Biochemist: The target is the Tetracyclin repressor-like C-terminal domain-containing protein from Gammaproteobacteria.

Target sequence: MLTDKLKSSLKNPKLNAWDSVNAYFDEAILNVSNKHRSMGCLLVNSLCESINYDKNMKKVVRGALSSIRKAIVARLKEAQSKGKLRKGVSVEFAADVLMNTLHGLRVNSRDGKNAKQLKELIKHSVNTLKK

Starting minibinder: SESEKVVEEVRESLADLFMFGPDPEEIKKHFEKIVELLSKIVNDSLLEKLKKEVKNFDGKEDEIYRILQLIAKILKELQQ

The predicted pose of the binder on its target:
Amino acid sequence: MLTDKLKSSLKNPKLNAWDSVNAYFDEAILNVSNKHRSMGCLLVNSLCESINYDKNMKKVVRGALSSIRKAIVARLKEAQSKGKLRKGVSVEFAADVLMNTLHGLRVNSRDGKNAKQLKELIKHSVNTLKK
Amino acid sequence: SESEKVVEEVRESLADLFMFGPDPEEIKKHFEKIVELLSKIVNDSLLEKLKKEVKNFDGKEDEIYRILQLIAKILKELQQ
């Protein structure tokens, strides 16, 4: 029926903080590794071209990105409160690392990285933030 | 406020749409959810145009762009 990826991963109360982050990235990897083009590329392309695009459409794209980042921040705060965030790593910096990794998935996939290679990149990025 | 909560739910639905590029049937369901959400706080000609475009949605890219443009205009008016 309707696929609510944020609610089934990052916002899923049955998953702990790091499991929820990994679940979201697993879905994102499946999306970019699909042979067929998907709407997923719209977000990255729109952001890359946002200077020249409709101001209202830029706000839509940035709003959607903000919702993803907000969900990630909530989980990073949860990880921090439970002593699961690496000491010396701020929640905001960790969110920036994860958003940077998310943005890079499509580019890396188009550059020839397969789902396994993308998963290893995500695993490494997450490990740099975990305690 | 209720308006801010509705806008955030719209943004979350758009995030799922953009990140996971669902098939046309799932795209339509995301748009229908957005119409339902916006109907709680908007009742104007832009919303009626949006409802019509979503009802007639046939999975074409130009339709997606037009629907997103209507959503963007509504969100802009809610910010004023």
């Amino acid at each position: 029926m309707l696929t609510d990826k944020l609610k089934s991963s990052l916002k899923n109360p049955k998953l702990n903080a790091w499991d929820s982050v990994n679940a979201y990235f697993d879905e994102a990897i499946l999306n970019v590794s699909n042979k067929h083009r998907s709407m997923g590329c719209l977000l990255v392309n729109s952001l890359c071209e946002s200077i020249n695009y409709d101001k209202n459409m830029k706000k839509v794209v940035r709003g959607a990105l903000s919702s993803i980042r907000k969900a990630i921040v909530a989980r990073l705060k949860e990880a921090q409160s439970k002593g699961k965030l690496r000491k010396g790593v701020s929640v905001e910096f960790a969110a920036d690392v994860l958003m940077n990794t998310l943005h890079g998935l499509r580019v890396n996939s188009r550059d020839g990285k397969n789902a396994k290679q993308l998963k290893e990149l995500i695993k490494h990025s997450v490990n740099t933030l975990k305690k | 406020s209720e308006s801010e909560k509705v806008v955030e739910e719209v943004r979350e639905s758009l995030a799922d749409l953009f990140m996971f590029g669902p098939d046309p049937e799932e795209i339509k369901k995301h748009f229908e959810k957005i119409v339902e959400l916006l109907s709680k706080i908007v009742n104007d000609s832009l919303l009626e145009k949006l409802k019509k475009e979503v009802k007639n949605f046939d999975g074409k890219e130009d339709e997606i762009y037009r629907i997103l443009q209507l959503i963007a205009k509504i969100l802009k008016e809610l910010q004023q």

Structural biologist: All the structures and effects on binding here are computed predictions, not laboratory measurements.

Biochemist: The first mutant combines E12F and D16T in the binder's first helix. What do they replace?

Structural biologist: Glu12 lies against target Leu6 and forms a salt bridge with Lys11, while Asp16 hydrogen-bonds to the backbone of target Lys5 and Leu6. The mutant ranks far worse than the starting design, our baseline. Phe12 still touches Leu6 and Lys11, but Thr16 only rests against target Leu2. The lost backbone bonds may matter, though the changes cannot be separated.

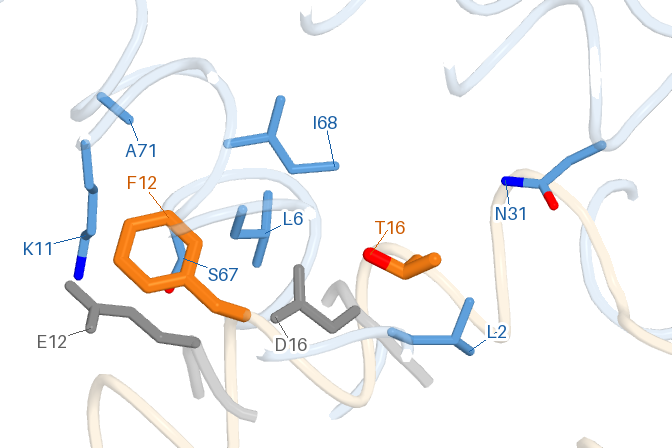
E12F and D16T near target Leu2, Leu6 and Lys11, with old side chains gray, new ones orange and target residues blue. Dashes in these pictures mark polar contacts in a single prediction; the discussion ignores those that don't recur across predictions.

Biochemist: What about F18V with L68Y?

Structural biologist: Phe18, in the first helix, nestles among target Leu43, Val60, Val61 and Ala64; Leu68, in the fourth, meets target Met57. The pair is expected to reduce affinity sharply. Tyr68 reaches Met57 and Val60, but Val18 keeps only Ala64. Valine may be too short for this hydrophobic patch, although tyrosine could share the blame.

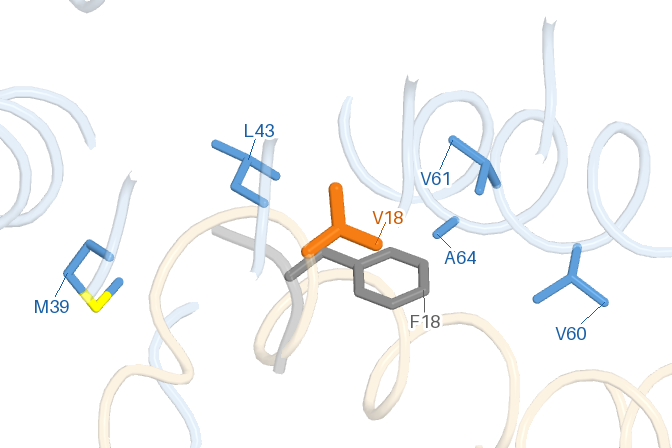
F18V with target Leu43, Val60, Val61 and Ala64.

Biochemist: And L14W together with D16V?

Structural biologist: Leu14, also in the first helix, grazes target Val60 and Ala64, and Asp16 holds the target backbone. This ranks far worse. No reliable binding arrangement emerges, so crowding by tryptophan and the loss of aspartate's hydrogen bonds are only guesses.

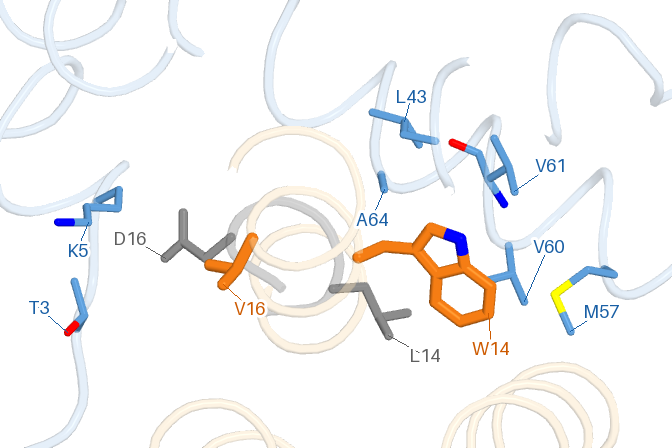
L14W and D16V overlaid on the baseline pose, with target Thr3, Lys5, Val60 and Ala64.

Biochemist: Suppose the only change is F18Y.

Structural biologist: That adds a hydroxyl to the ring sitting between target Leu43 and Val60. The ranking is about the same, and the baseline stays. Tyr18 now contacts target Val61 and Leu65, with a backbone hydrogen bond to Arg106. New contacts plausibly offset those given up.

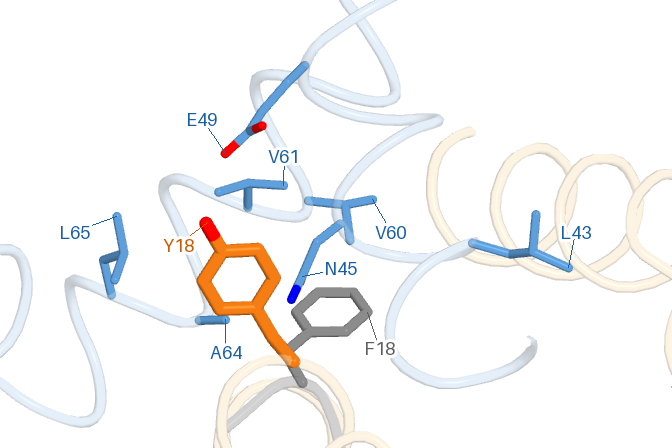
F18Y among target Leu43, Val61 and Leu65.

Biochemist: How does E8D with L14F fare?

Structural biologist: Glu8, in the first helix, hydrogen-bonds to target Ser67 and pairs with Lys70; Leu14 skims Val60 and Ala64. A large drop in affinity is expected. Asp8 has no stable partner, perhaps because it is shorter. Phe14 presses on Val60 while binder Phe18 shifts toward target Leu47 and Cys48, so either change could be responsible.

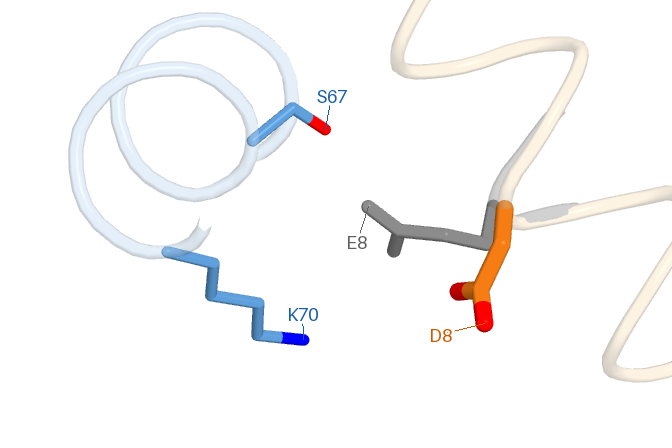
E8D beside target Ser67 and Lys70.

Biochemist: What happens with K33L in the second helix?

Structural biologist: Lys33 makes a salt bridge with target Asp4, though it also sits near the positive Lys7. The mutant ranks far below the baseline. Leu33 touches target Thr3 and Leu6, the binder shifts, and its Asp16 loses the bond to the Lys5 backbone. The salt bridge probably helps position the target's N-terminal segment.

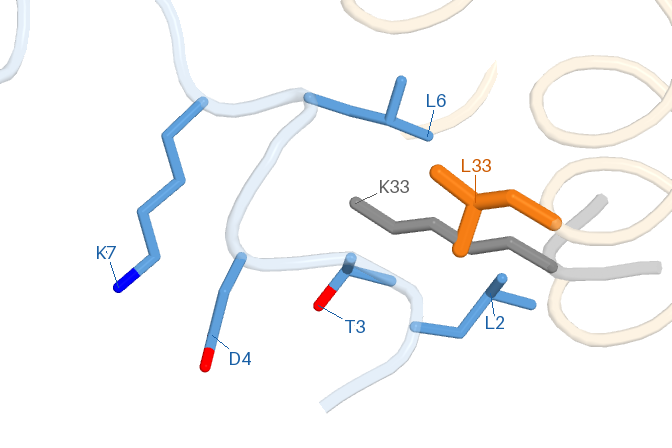
K33L with target Thr3, Asp4, Leu6 and Lys7.

Biochemist: Take E12R and F18A together.

Structural biologist: Glu12 pairs with target Lys11, and Phe18 covers the patch around Val60. Affinity is expected to fall steeply. The prediction settles on no dependable pose. Arginine might repel Lys11, and alanine might leave the patch unfilled, but neither is isolated here.

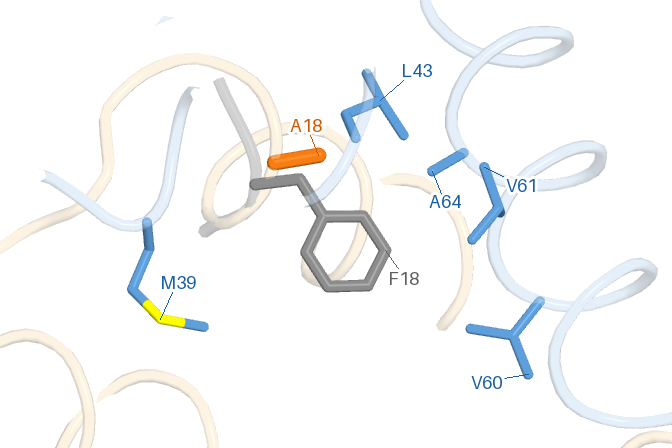
F18A superimposed on the baseline pose, with target Leu43, Val60, Val61 and Ala64.

Biochemist: What does L17R do?

Structural biologist: Leu17, in the first helix, only brushes target Met39. The mutant ranks far worse. Arg17 finds no lasting partner, and neighbouring Phe18 loses target Val60, Val61 and Ala64. A charge here seems to disturb the hydrophobic packing next door.

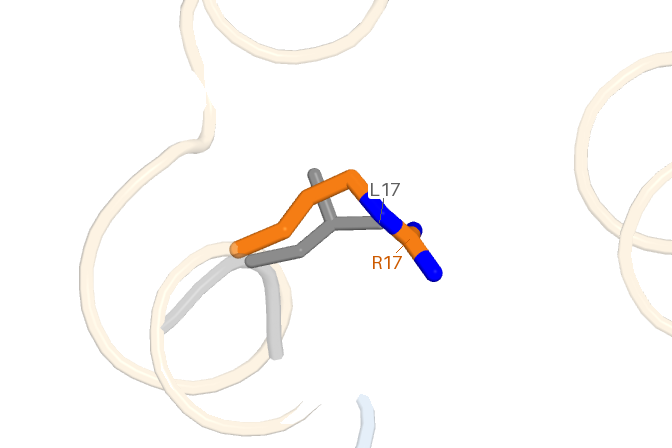
L17R, with no target residue near enough to be drawn.

Biochemist: And G21Q, in the loop after that helix?

Structural biologist: Gly21 makes glancing contact with target Asn31, Ser38 and Met39. This change is expected to reduce affinity. Gln21 touches target Val32, Arg37 and Gly40 and hydrogen-bonds to the Arg37 backbone, but the binder sits differently. The original fit may need glycine's small size or flexibility.

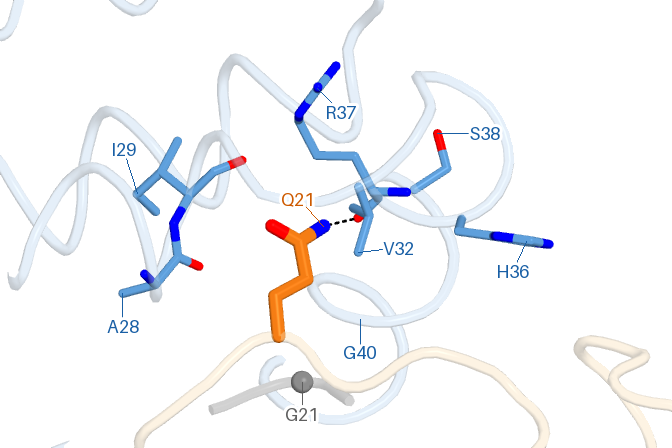
G21Q near target Val32, Arg37 and Gly40, with the old binder overlaid on the new pose.

Biochemist: How about I64V in the fourth helix?

Structural biologist: Binder Ile64 leans on target Met39. Shortening it leaves the ranking essentially unchanged, so it is not kept. Val64 meets target Leu43 instead, apparently trading one hydrophobic contact for a comparable one.

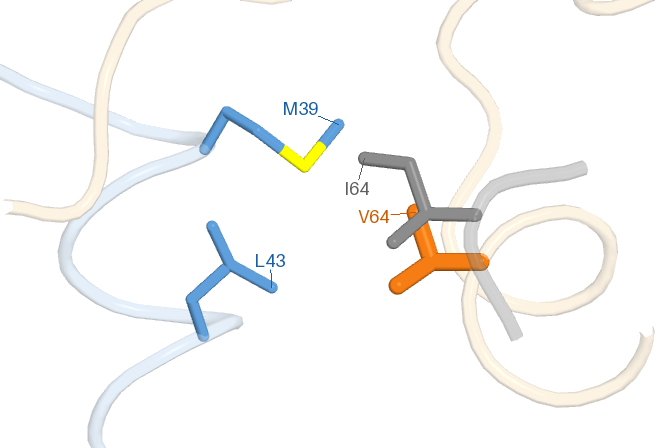
I64V with target Met39 and Leu43.

Biochemist: What if position 18 takes methionine, F18M?

Structural biologist: It replaces the ring that spans target Leu43, Val60, Val61 and Ala64. The mutant ranks level with the baseline, which stands. Met18 retains Leu43 and Val61, and binder Tyr65 gains target Met57. Taken with tyrosine, this suggests that a large, mostly hydrophobic side chain suffices, aromatic or not.

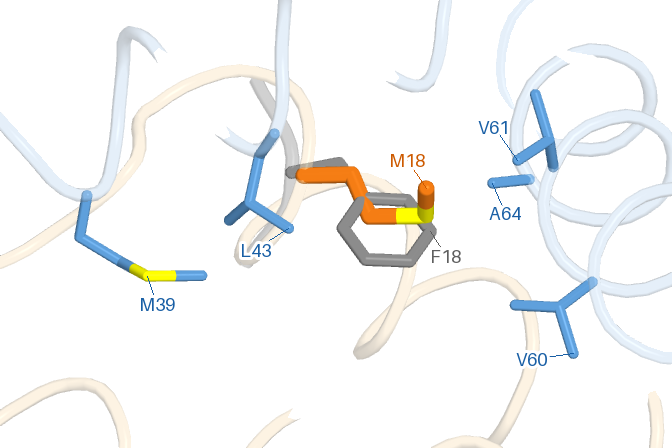
F18M among target Leu43, Val60, Val61 and Ala64.

Biochemist: What comes of D16Y with Q69N?

Structural biologist: Asp16 bonds to the backbone of target Lys5 and Leu6, and Gln69, in the fourth helix, lies against target Met57. Together they are expected to reduce affinity greatly. The binder adopts another pose, with Tyr16 resting on Lys5 and Asn69 making no consistent contact. Every mutant lacking Asp16 fares badly, but each carries a second change.

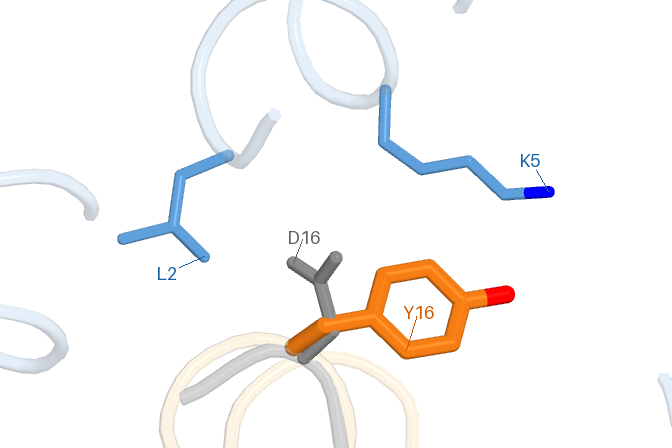
D16Y with target Leu2 and Lys5, the old binder overlaid on the new pose.

Biochemist: And E12A alone?

Structural biologist: It removes the glutamate that meets target Leu6 and Lys11. Little change in affinity is expected, and the baseline holds. Ala12 scarcely reaches either residue, so the salt bridge looks dispensable. Its loss alone is unlikely to explain the earlier results with E12F and E12R.

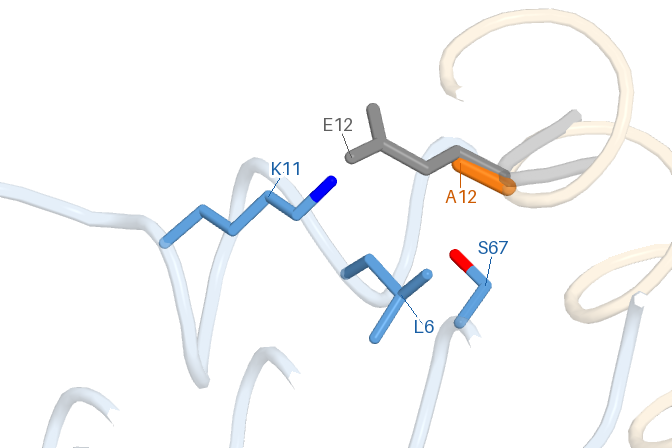
E12A near target Leu6, Lys11 and Ser67.

Biochemist: What about F20L, at the end of the first helix?

Structural biologist: Phe20 fits against target Lys5, Tyr24, Glu27, Ala28 and Asn31. With leucine, the design ranks worse. Leu20 keeps only Ala28 and Asn31, suggesting that this site needs the ring's breadth and reach.

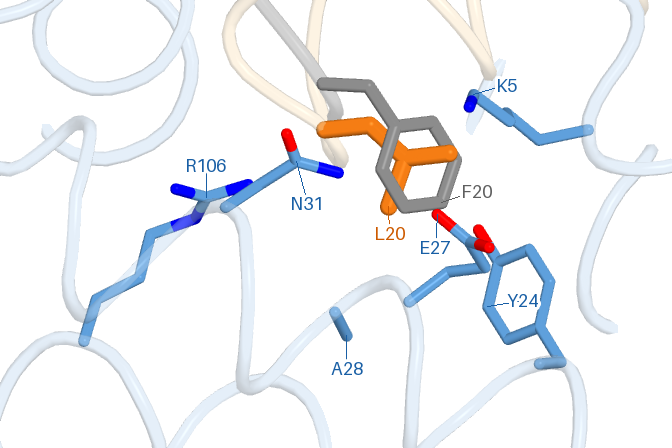
F20L with target Lys5, Tyr24, Glu27, Ala28 and Asn31.

Biochemist: How do A72G and K76T do in the fourth helix?

Structural biologist: Ala72 and Lys76 both lie against target Asn56. The pair is expected to enhance affinity and becomes the baseline. Gly72 and Thr76 touch Asn56 and Lys59 only lightly, while binder Leu14 gains target Val60 and Tyr65 gains Met57. Smaller residues may let the helices settle closer, and removing lysine may ease repulsion from Lys59, although binder Arg11 now approaches it. Neither change can be credited alone.

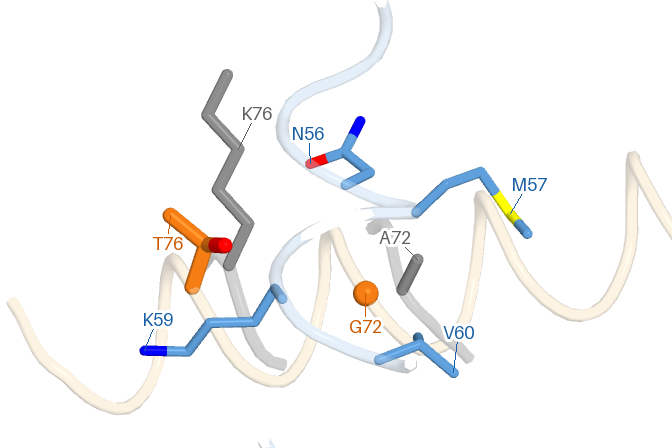
A72G and K76T with target Asn56, Met57, Lys59 and Val60.

Biochemist: On that baseline, what does P22S do?

Structural biologist: Pro22, in the loop after the first helix, rests on target Arg37. The mutant ranks better and is carried forward. Ser22 just skims Arg37 and Ser38. Binder Asp16 and His30 gain target Thr3, but Glu9 loses a salt bridge to Lys7 and Phe20 a backbone bond to Arg37. A more flexible loop might help; the contacts give no clear explanation.

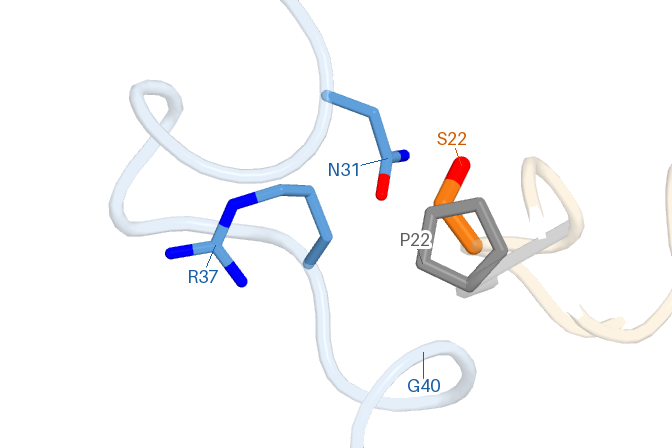
P22S near target Asn31, Arg37 and Gly40.

Biochemist: Which design is best overall?

Structural biologist: The one carrying P22S, A72G and K76T, which ranks better than the start and has a confidently predicted interface.

Final sequence: SESEKVVEEVRESLADLFMFGSDPEEIKKHFEKIVELLSKIVNDSLLEKLKKEVKNFDGKEDEIYRILQLIGKILTELQQ

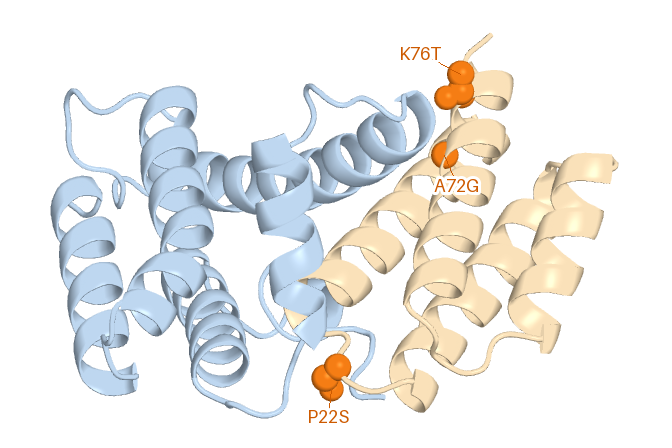
The final complex, with the target pale blue, the binder pale orange and the side chains changed from the start as orange spheres.

Biochemist: So what does this target want from a binder?

Structural biologist: The predictions favor a hydrophobic centre on the first helix. Position 18 suits a large side chain, such as phenylalanine, methionine or tyrosine, near target Leu43 and Val61. Position 20 prefers phenylalanine to leucine against target Tyr24 and Ala28, and Leu17 beside target Met39 is best left uncharged. Binder Ala15 and Met19 cover target Ile68, while the fourth helix contacts target Met39 and Met57.

Around that centre, they favor Lys33 opposite target Asp4. Asp16 against the target backbone and Glu8 opposite Lys70 also look worth keeping, on weaker evidence, whereas position 12 tolerates alanine. In the loop they prefer glycine at 21 and serine at 22, and facing target Asn56 and Lys59, the small pair Gly72 and Thr76. They argue against arginine at 17, glutamine at 21 and leucine at 33 and, more tentatively, against small residues at 18 or aromatic bulk at 14.